Shaping a nanobody for a bacterial DUF2185 domain

This site on a bacterial DUF2185 domain-containing protein poses a mixed chemical problem: acidic loops, which are costly to strip of water, lie beside strands bearing hydrophobic side chains. The binder facing it is a nanobody. All structures and outcomes here are computed predictions of the interface, not measurements.

Target sequence: MKKWLFNDDPNVAVITTKNILSRKMDITRVFHDSDDGMWQFLDSSEDITENDAVIVGLKEIVDLDKTINELHTLPLGWSAYRDDKNSNWMLHRS

Starting nanobody: QVQLQESGGGLVQAGDSLRLSCAASGRTVSSYTVGWFRQAPGKEREFVAGISVLIGNTHYADFVKGRFTISRDNVKNTVYLQMNSLKPEDTAVYYCAAKGVFTRGTSPEKYSYWGQGTQVTVSS

The two are predicted to dock like this:
Amino acid sequence: MKKWLFNDDPNVAVITTKNILSRKMDITRVFHDSDDGMWQFLDSSEDITENDAVIVGLKEIVDLDKTINELHTLPLGWSAYRDDKNSNWMLHRS
Amino acid sequence: QVQLQESGGGLVQAGDSLRLSCAASGRTVSSYTVGWFRQAPGKEREFVAGISVLIGNTHYADFVKGRFTISRDNVKNTVYLQMNSLKPEDTAVYYCAAKGVFTRGTSPEKYSYWGQGTQVTVSS
Repeated sequence: MKKWLFNDDPNVAVITTKNILSRKMDITRVFHDSDDGMWQFLDSSEDITENDAVIVGLKEIVDLDKTINELHTLPLGWSAYRDDKNSNWMLHRS
Repeated sequence: QVQLQESGGGLVQAGDSLRLSCAASGRTVSSYTVGWFRQAPGKEREFVAGISVLIGNTHYADFVKGRFTISRDNVKNTVYLQMNSLKPEDTAVYYCAAKGVFTRGTSPEKYSYWGQGTQVTVSS
């Protein structure tokens, strides 16, 4: 029961990319956007377009990468970056 | 590309309600974030509310204080701003704007597509 750390429901819809779901790329950028309240989970690619977007449940992201749990308190308008999946998250106001 | 058209503005008295509409046409609007902005004479354009059209998440500027509600109808490709308890300081031209879901921030320069604006005037 105490495994779910986010205030958001596990089934809340979030955005990621096909390359992350297929495990071609690791999650290295996380955004909790103030412009619409959305969570986004991205790799370091700078060429991501709207066509790359995939909707999944938040639980699917956490199941894919447990280190996402470290960000359960990331406030609206903040982002988190890391160099690779084994690095610590660095938090920034967006 | 996305084309946006606002409607529903007008002259109302303080305390009245008004609903603005933002009709979208063009490519898949469900992959965009839509925001409402307002601009009073002599002031900068400011963010009012935003919605992810794709999943329906919303966010509001602090000055809204629960008076305004943003919503969507994806069948009609329309985003709404319900404005309740209007005050004279809400007088402004209201714009809807859109940006790609991966562009972030509420600064006007982040939004690629803009409507023409609709005037809202609240008399005391």

Numbering runs sequentially along each chain, without an antibody scheme. Every replacement is made in the binder and compared with the working design, the best so far.

Q: Does S52L, in CDR2, leave predicted affinity intact?

A: It actually increases, and Leu52 is kept. Serine lies against target Asp36, whereas leucine lightly brushes target Ile15, Asp36 and Met38, perhaps filling a partly hydrophobic gap. Binder His59 also gives up contacts with target Ser34 and Asp36 and hydrogen-bonds to the Asp35 backbone instead.

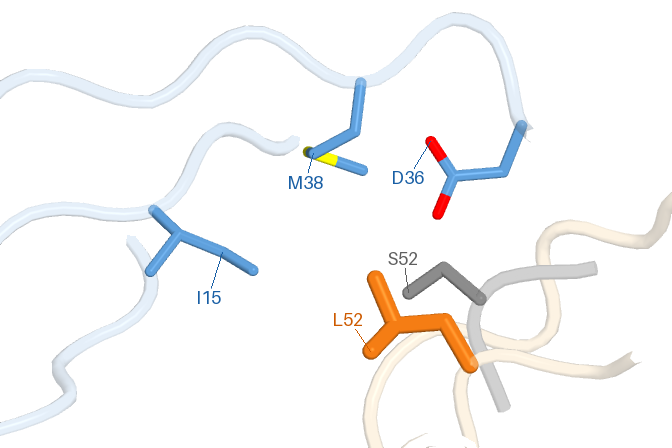
S52L near target Ile15, Asp36 and Met38, with the old side chain gray, the new one orange and target residues blue. Only one of the repeated predictions is pictured each time, with dashes for its possible hydrogen bonds; the text goes by what most predictions agree on, which may be fewer bonds.

Q: Is the CDR3 variant G105Y predicted to bind more tightly or more loosely?

A: Far more loosely, so glycine stays. The Gly105 backbone hydrogen-bonds to target Asp35, but with tyrosine no reliable binding arrangement emerges. The loop may lack room for a ring.

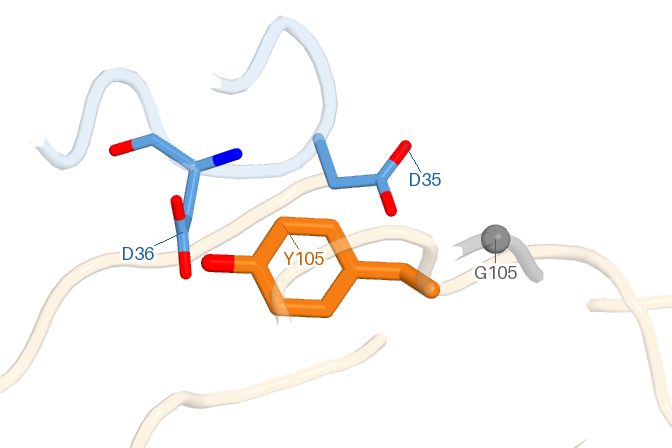
G105Y, laid onto the earlier design's pose, with target Asp35 and Asp36.

Q: Is T106N, in CDR3, a gain or a loss for predicted binding?

A: Seemingly neither, and threonine stays. Asparagine turns a faint contact with target Asp35 into a hydrogen bond, which may only repay the bonds to water it displaces.

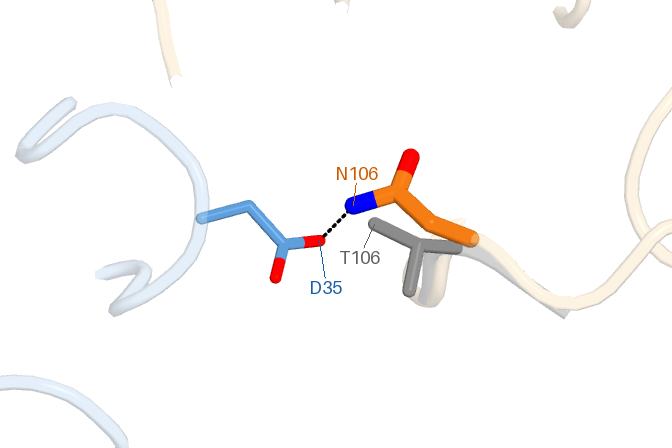
T106N beside target Asp35.

Q: Does predicted affinity survive R104W in CDR3?

A: No, it drops steeply, and the replacement is discarded. Arg104 rests against target Phe31, forms a salt bridge with Asp33 and hydrogen-bonds to Gln40. Tryptophan cannot supply that positive charge, and its complex cannot be modelled with confidence.

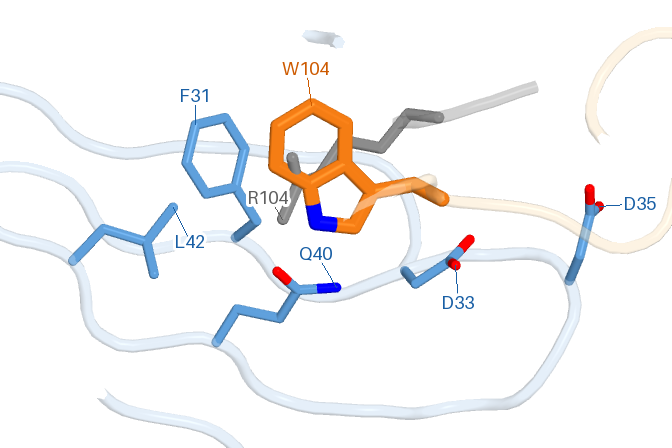
R104W among target Phe31, Asp33, Asp35, Gln40 and Leu42.

Q: Does G100P, in CDR3, tighten or loosen modelled binding?

A: It loosens it, so Gly100 remains. Proline presses against target Glu50, which glycine only grazes. Binder Arg27 and Tyr32 gain polar bonds to Glu50, while His59 loses its bond to the target Asp35 backbone. The added contacts do not explain the decline; proline may strain the loop.

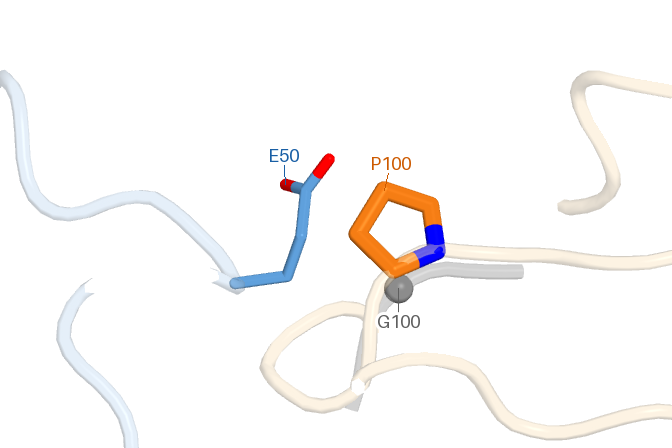
G100P beside target Glu50.

Q: Would you expect T106K to help or hurt binding?

A: The prediction is a wash, and threonine is retained. Lysine makes fuller contact with target Asp35 but forms no salt bridge, and binder His59 loses its bond to that residue's backbone.

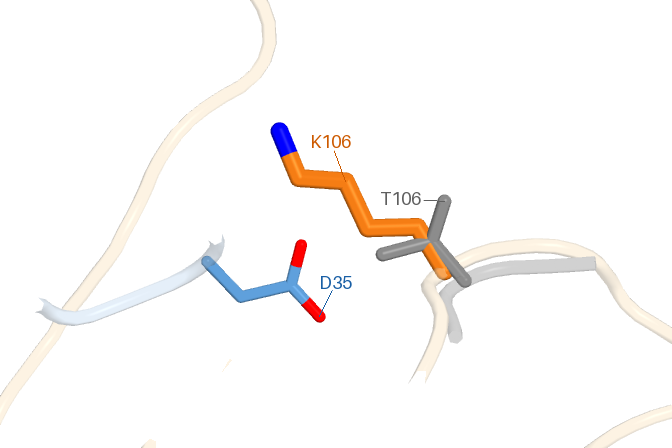
T106K beside target Asp35.

Q: Does G105N preserve predicted affinity?

A: No, it falls sharply, and glycine stays. Where Gly105 bonds to target Asp35, asparagine leaves the binder without a dependable placement. Since both a polar side chain and a ring fare badly, the position probably needs glycine's small size or backbone freedom.

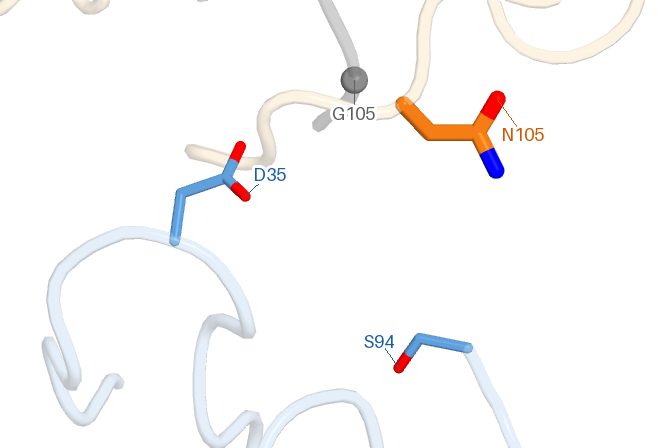
G105N with target Asp35 and Ser94.

Q: Is R104S a tighter or a looser binder in the model?

A: Much looser, so arginine is kept. Serine hydrogen-bonds to target Asp33 but gives up the salt bridge and arginine's contacts with Phe31 and Gln40. Binder Ser31 also lets go of target Glu50. With large and small substitutes both faring poorly, arginine's combination of charge and reach seems to matter.

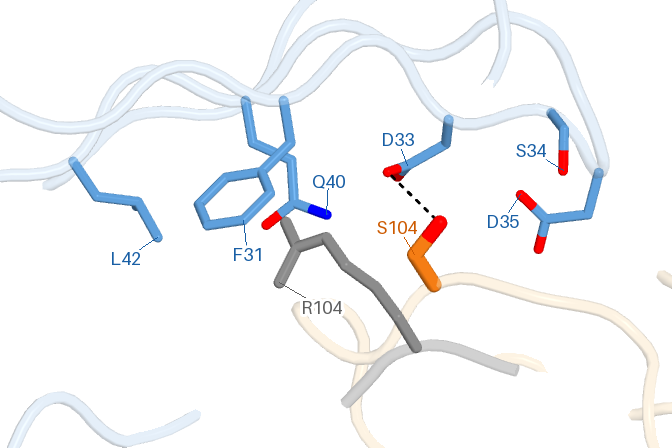
R104S among target Phe31, Asp33, Ser34, Asp35, Gln40 and Leu42.

Q: Does predicted binding gain or lose from L54F in CDR2?

A: Apparently neither, and leucine remains. Leu54 meets target Ile55, and phenylalanine extends that contact to Ala53 and Val54. Covering more of this strand brings no evident benefit.

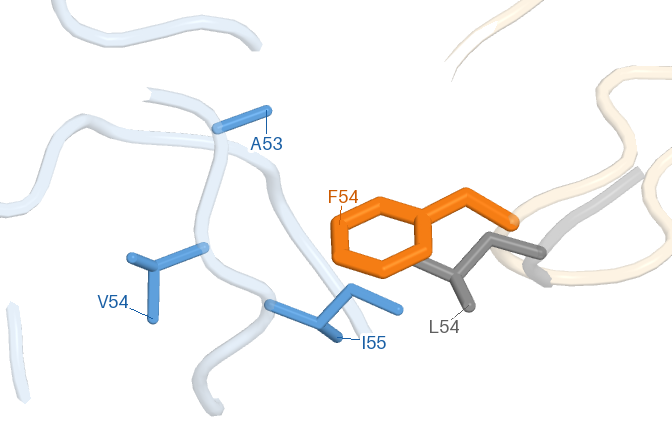
L54F beside target Ala53, Val54 and Ile55.

Q: Is computed affinity intact after G100K?

A: No, it is far lower, and the working design stands. Gly100 skims target Glu50, an apparent partner for lysine, yet no trustworthy complex results. Together with proline, this suggests that the loop depends on glycine's compactness or flexibility.

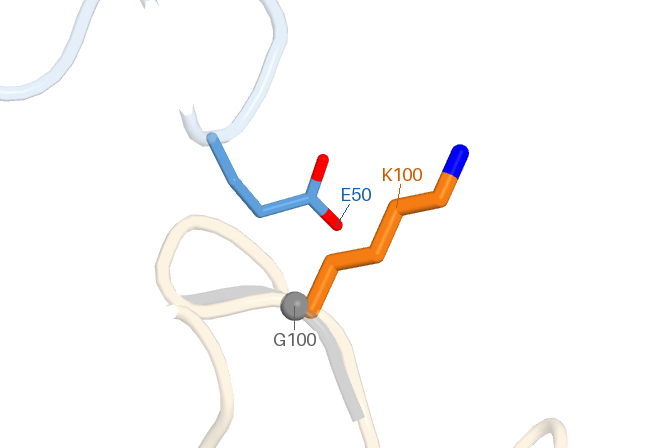
G100K near target Glu50.

Q: With S31T in CDR1 and V101W in CDR3 together, is predicted binding tighter or looser?

A: Tighter, and both are carried forward. Trp101 keeps valine's backbone hydrogen bond to target Gln40, adds one to Glu50, and settles against Ile15, Glu50 and Ala53. Thr31 loses serine's bond to the target Glu50 backbone and makes only slight contact. Binder Thr33 and Phe47 engage target Asp36 and Asp35, respectively, while His59 releases Asp35. Burial of the ring is a plausible cause, but neither replacement is tested alone.

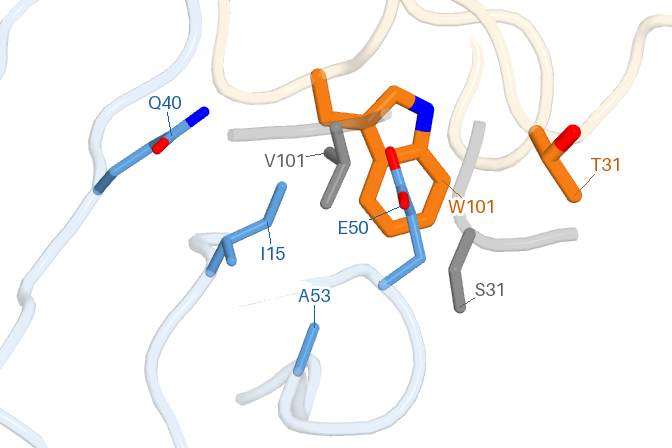
V101W and S31T with target Ile15, Gln40, Glu50 and Ala53.

Q: Is T33Y, in CDR1, a predicted gain or loss?

A: A heavy loss, so threonine stays. Thr33 sits against target Asp36 and hydrogen-bonds to it, whereas tyrosine yields no convincing bound structure. Its hydroxyl lies much farther out, and the ring probably crowds the acidic loop.

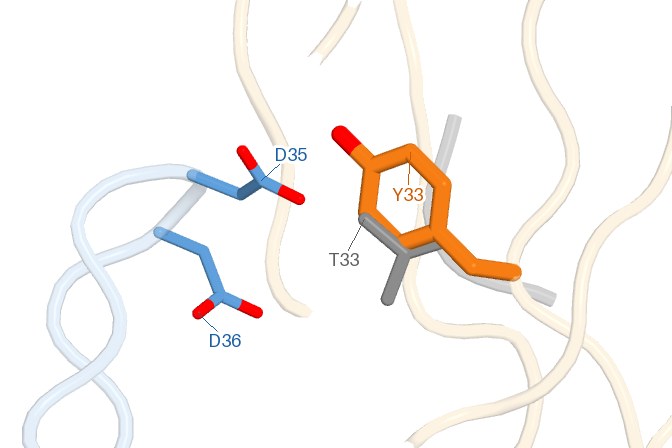
T33Y near target Asp35 and Asp36.

Q: Do W101S and R104I together leave modelled affinity intact?

A: No, it plunges, and neither is adopted. The pair removes the ring covering target Ile15 and Ala53 and the charge paired with Asp33, and the binder's placement becomes uncertain. Losing arginine could suffice, judging from the earlier designs, so serine's share is unknown.

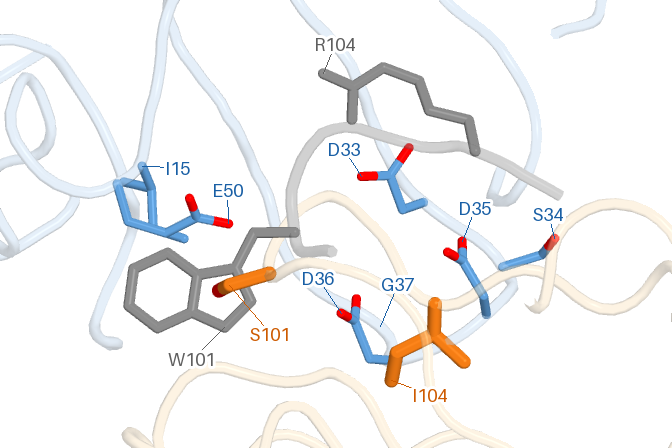
W101S and R104I, laid onto the earlier design's pose, with target Ile15, Asp33, Ser34, Asp35, Asp36, Gly37 and Glu50.

Q: Does H59I, in CDR2, make for tighter or looser predicted binding?

A: Tighter, and Ile59 joins the working design. Histidine contacts target Ser34 and Asp36, while isoleucine also reaches Asp35, Gly37 and Leu76. A better fit to the loop may outweigh the loss of binder Thr58's backbone bond to target Asp36.

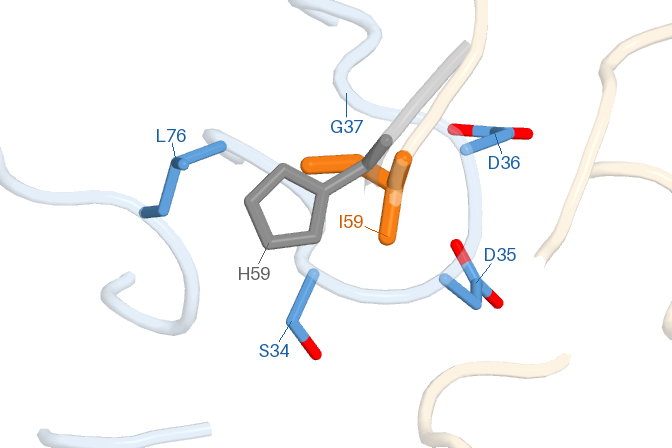
H59I among target Ser34, Asp35, Asp36, Gly37 and Leu76.

Q: Does I59T count as a gain or a loss for computed binding?

A: Seemingly neither, so isoleucine stays. Threonine gives up target Gly37 and Leu76 but hydrogen-bonds to the Ser34 and Asp35 backbones, and binder Thr58 regains its bond. Polar bonding apparently substitutes for broader contact, so a compact, branched shape may matter more than hydrophobicity.

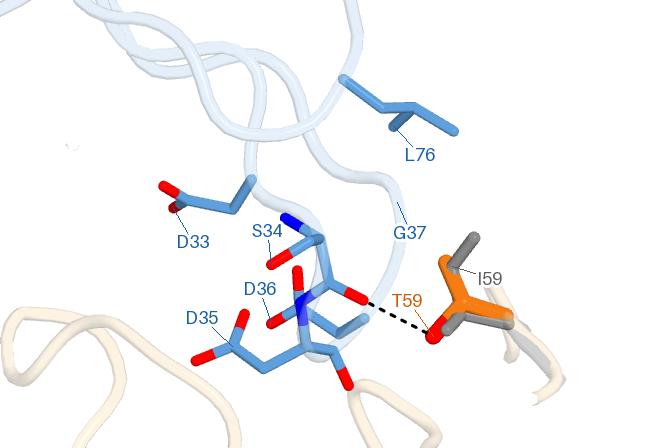
I59T among target Asp33, Ser34, Asp35, Asp36, Gly37 and Leu76.

Q: Does predicted affinity hold up under T31E?

A: Yes, it is about unchanged, and threonine is retained. Both side chains only graze target Glu50, probably leaving the added negative charge out in water.

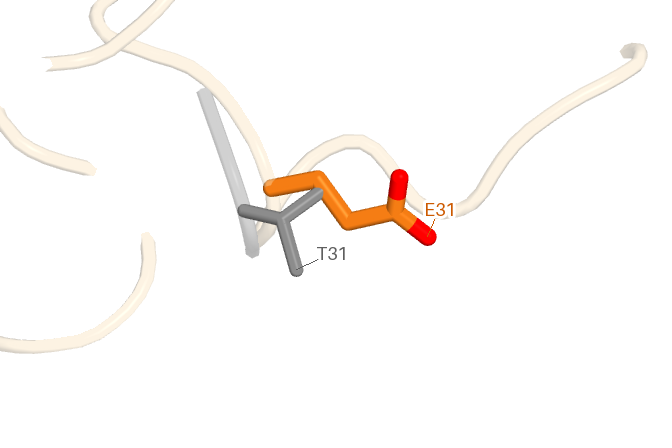
T31E, with no target residue close enough to be drawn.

Q: Is the CDR2 variant N57R expected to bind more tightly or more loosely?

A: Far more loosely, so asparagine stays. Asn57 hydrogen-bonds to the backbones of target Asp36 and Gly37 and touches Met38. Arginine still contacts Asp36 and Met38 but bonds to the Ala13 backbone instead, without a salt bridge. The short amide seems better suited to gripping this turn.

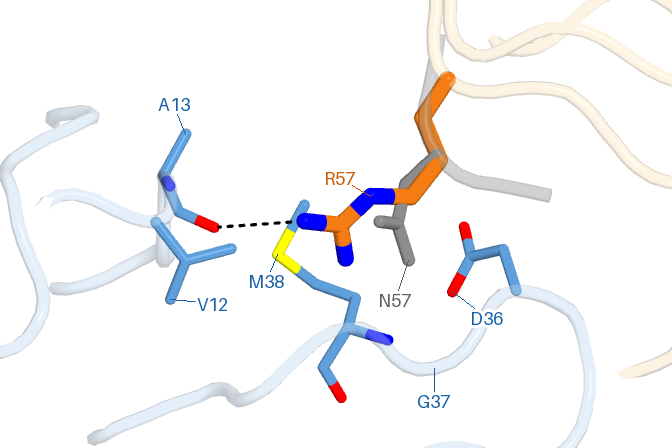
N57R among target Val12, Ala13, Asp36, Gly37 and Met38.

The best design overall carries S31T, S52L, H59I and V101W. It is predicted to bind far better than the starting nanobody, with a confidently modelled interface.

Final nanobody: QVQLQESGGGLVQAGDSLRLSCAASGRTVSTYTVGWFRQAPGKEREFVAGILVLIGNTIYADFVKGRFTISRDNVKNTVYLQMNSLKPEDTAVYYCAAKGWFTRGTSPEKYSYWGQGTQVTVSS

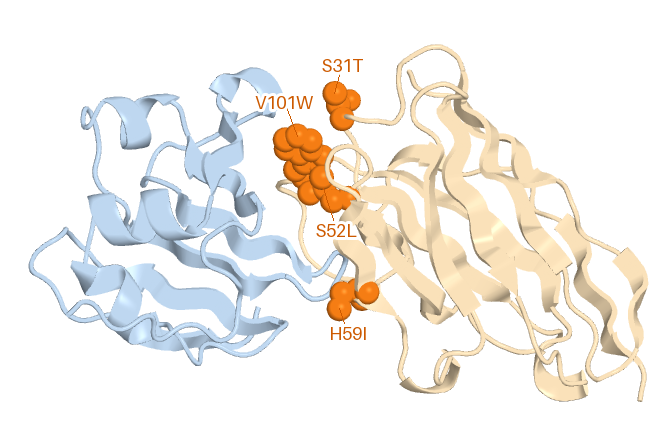
The whole final complex, with the target pale blue, the binder pale orange and side chains that differ from the start as orange spheres.

Against the target's acidic stretch from Asp33 to Asp36, the predictions favor precisely placed polar groups. Binder Arg104 pairs with Asp33, Lys99 pairs with Asp35, and the short Thr33 and Asn57 hydrogen-bond to Asp36 and the adjoining backbone. Either isoleucine or threonine suits binder position 59.

Over the target's strands they favor hydrophobic cover: binder Leu52 and Ile55 at Met38, leucine or phenylalanine at position 54 against target Ile55, and binder Trp101 and Phe102 around target Ile15. Of these, Ile55 and Phe102 are never varied, nor is Lys99.

Binder positions 31 and 106 tolerate the polar alternatives tried. The predictions argue against replacing Gly100, Gly105 or Arg104, putting bulky side chains at 33 or 57, and adding positive charge merely because an acid is nearby.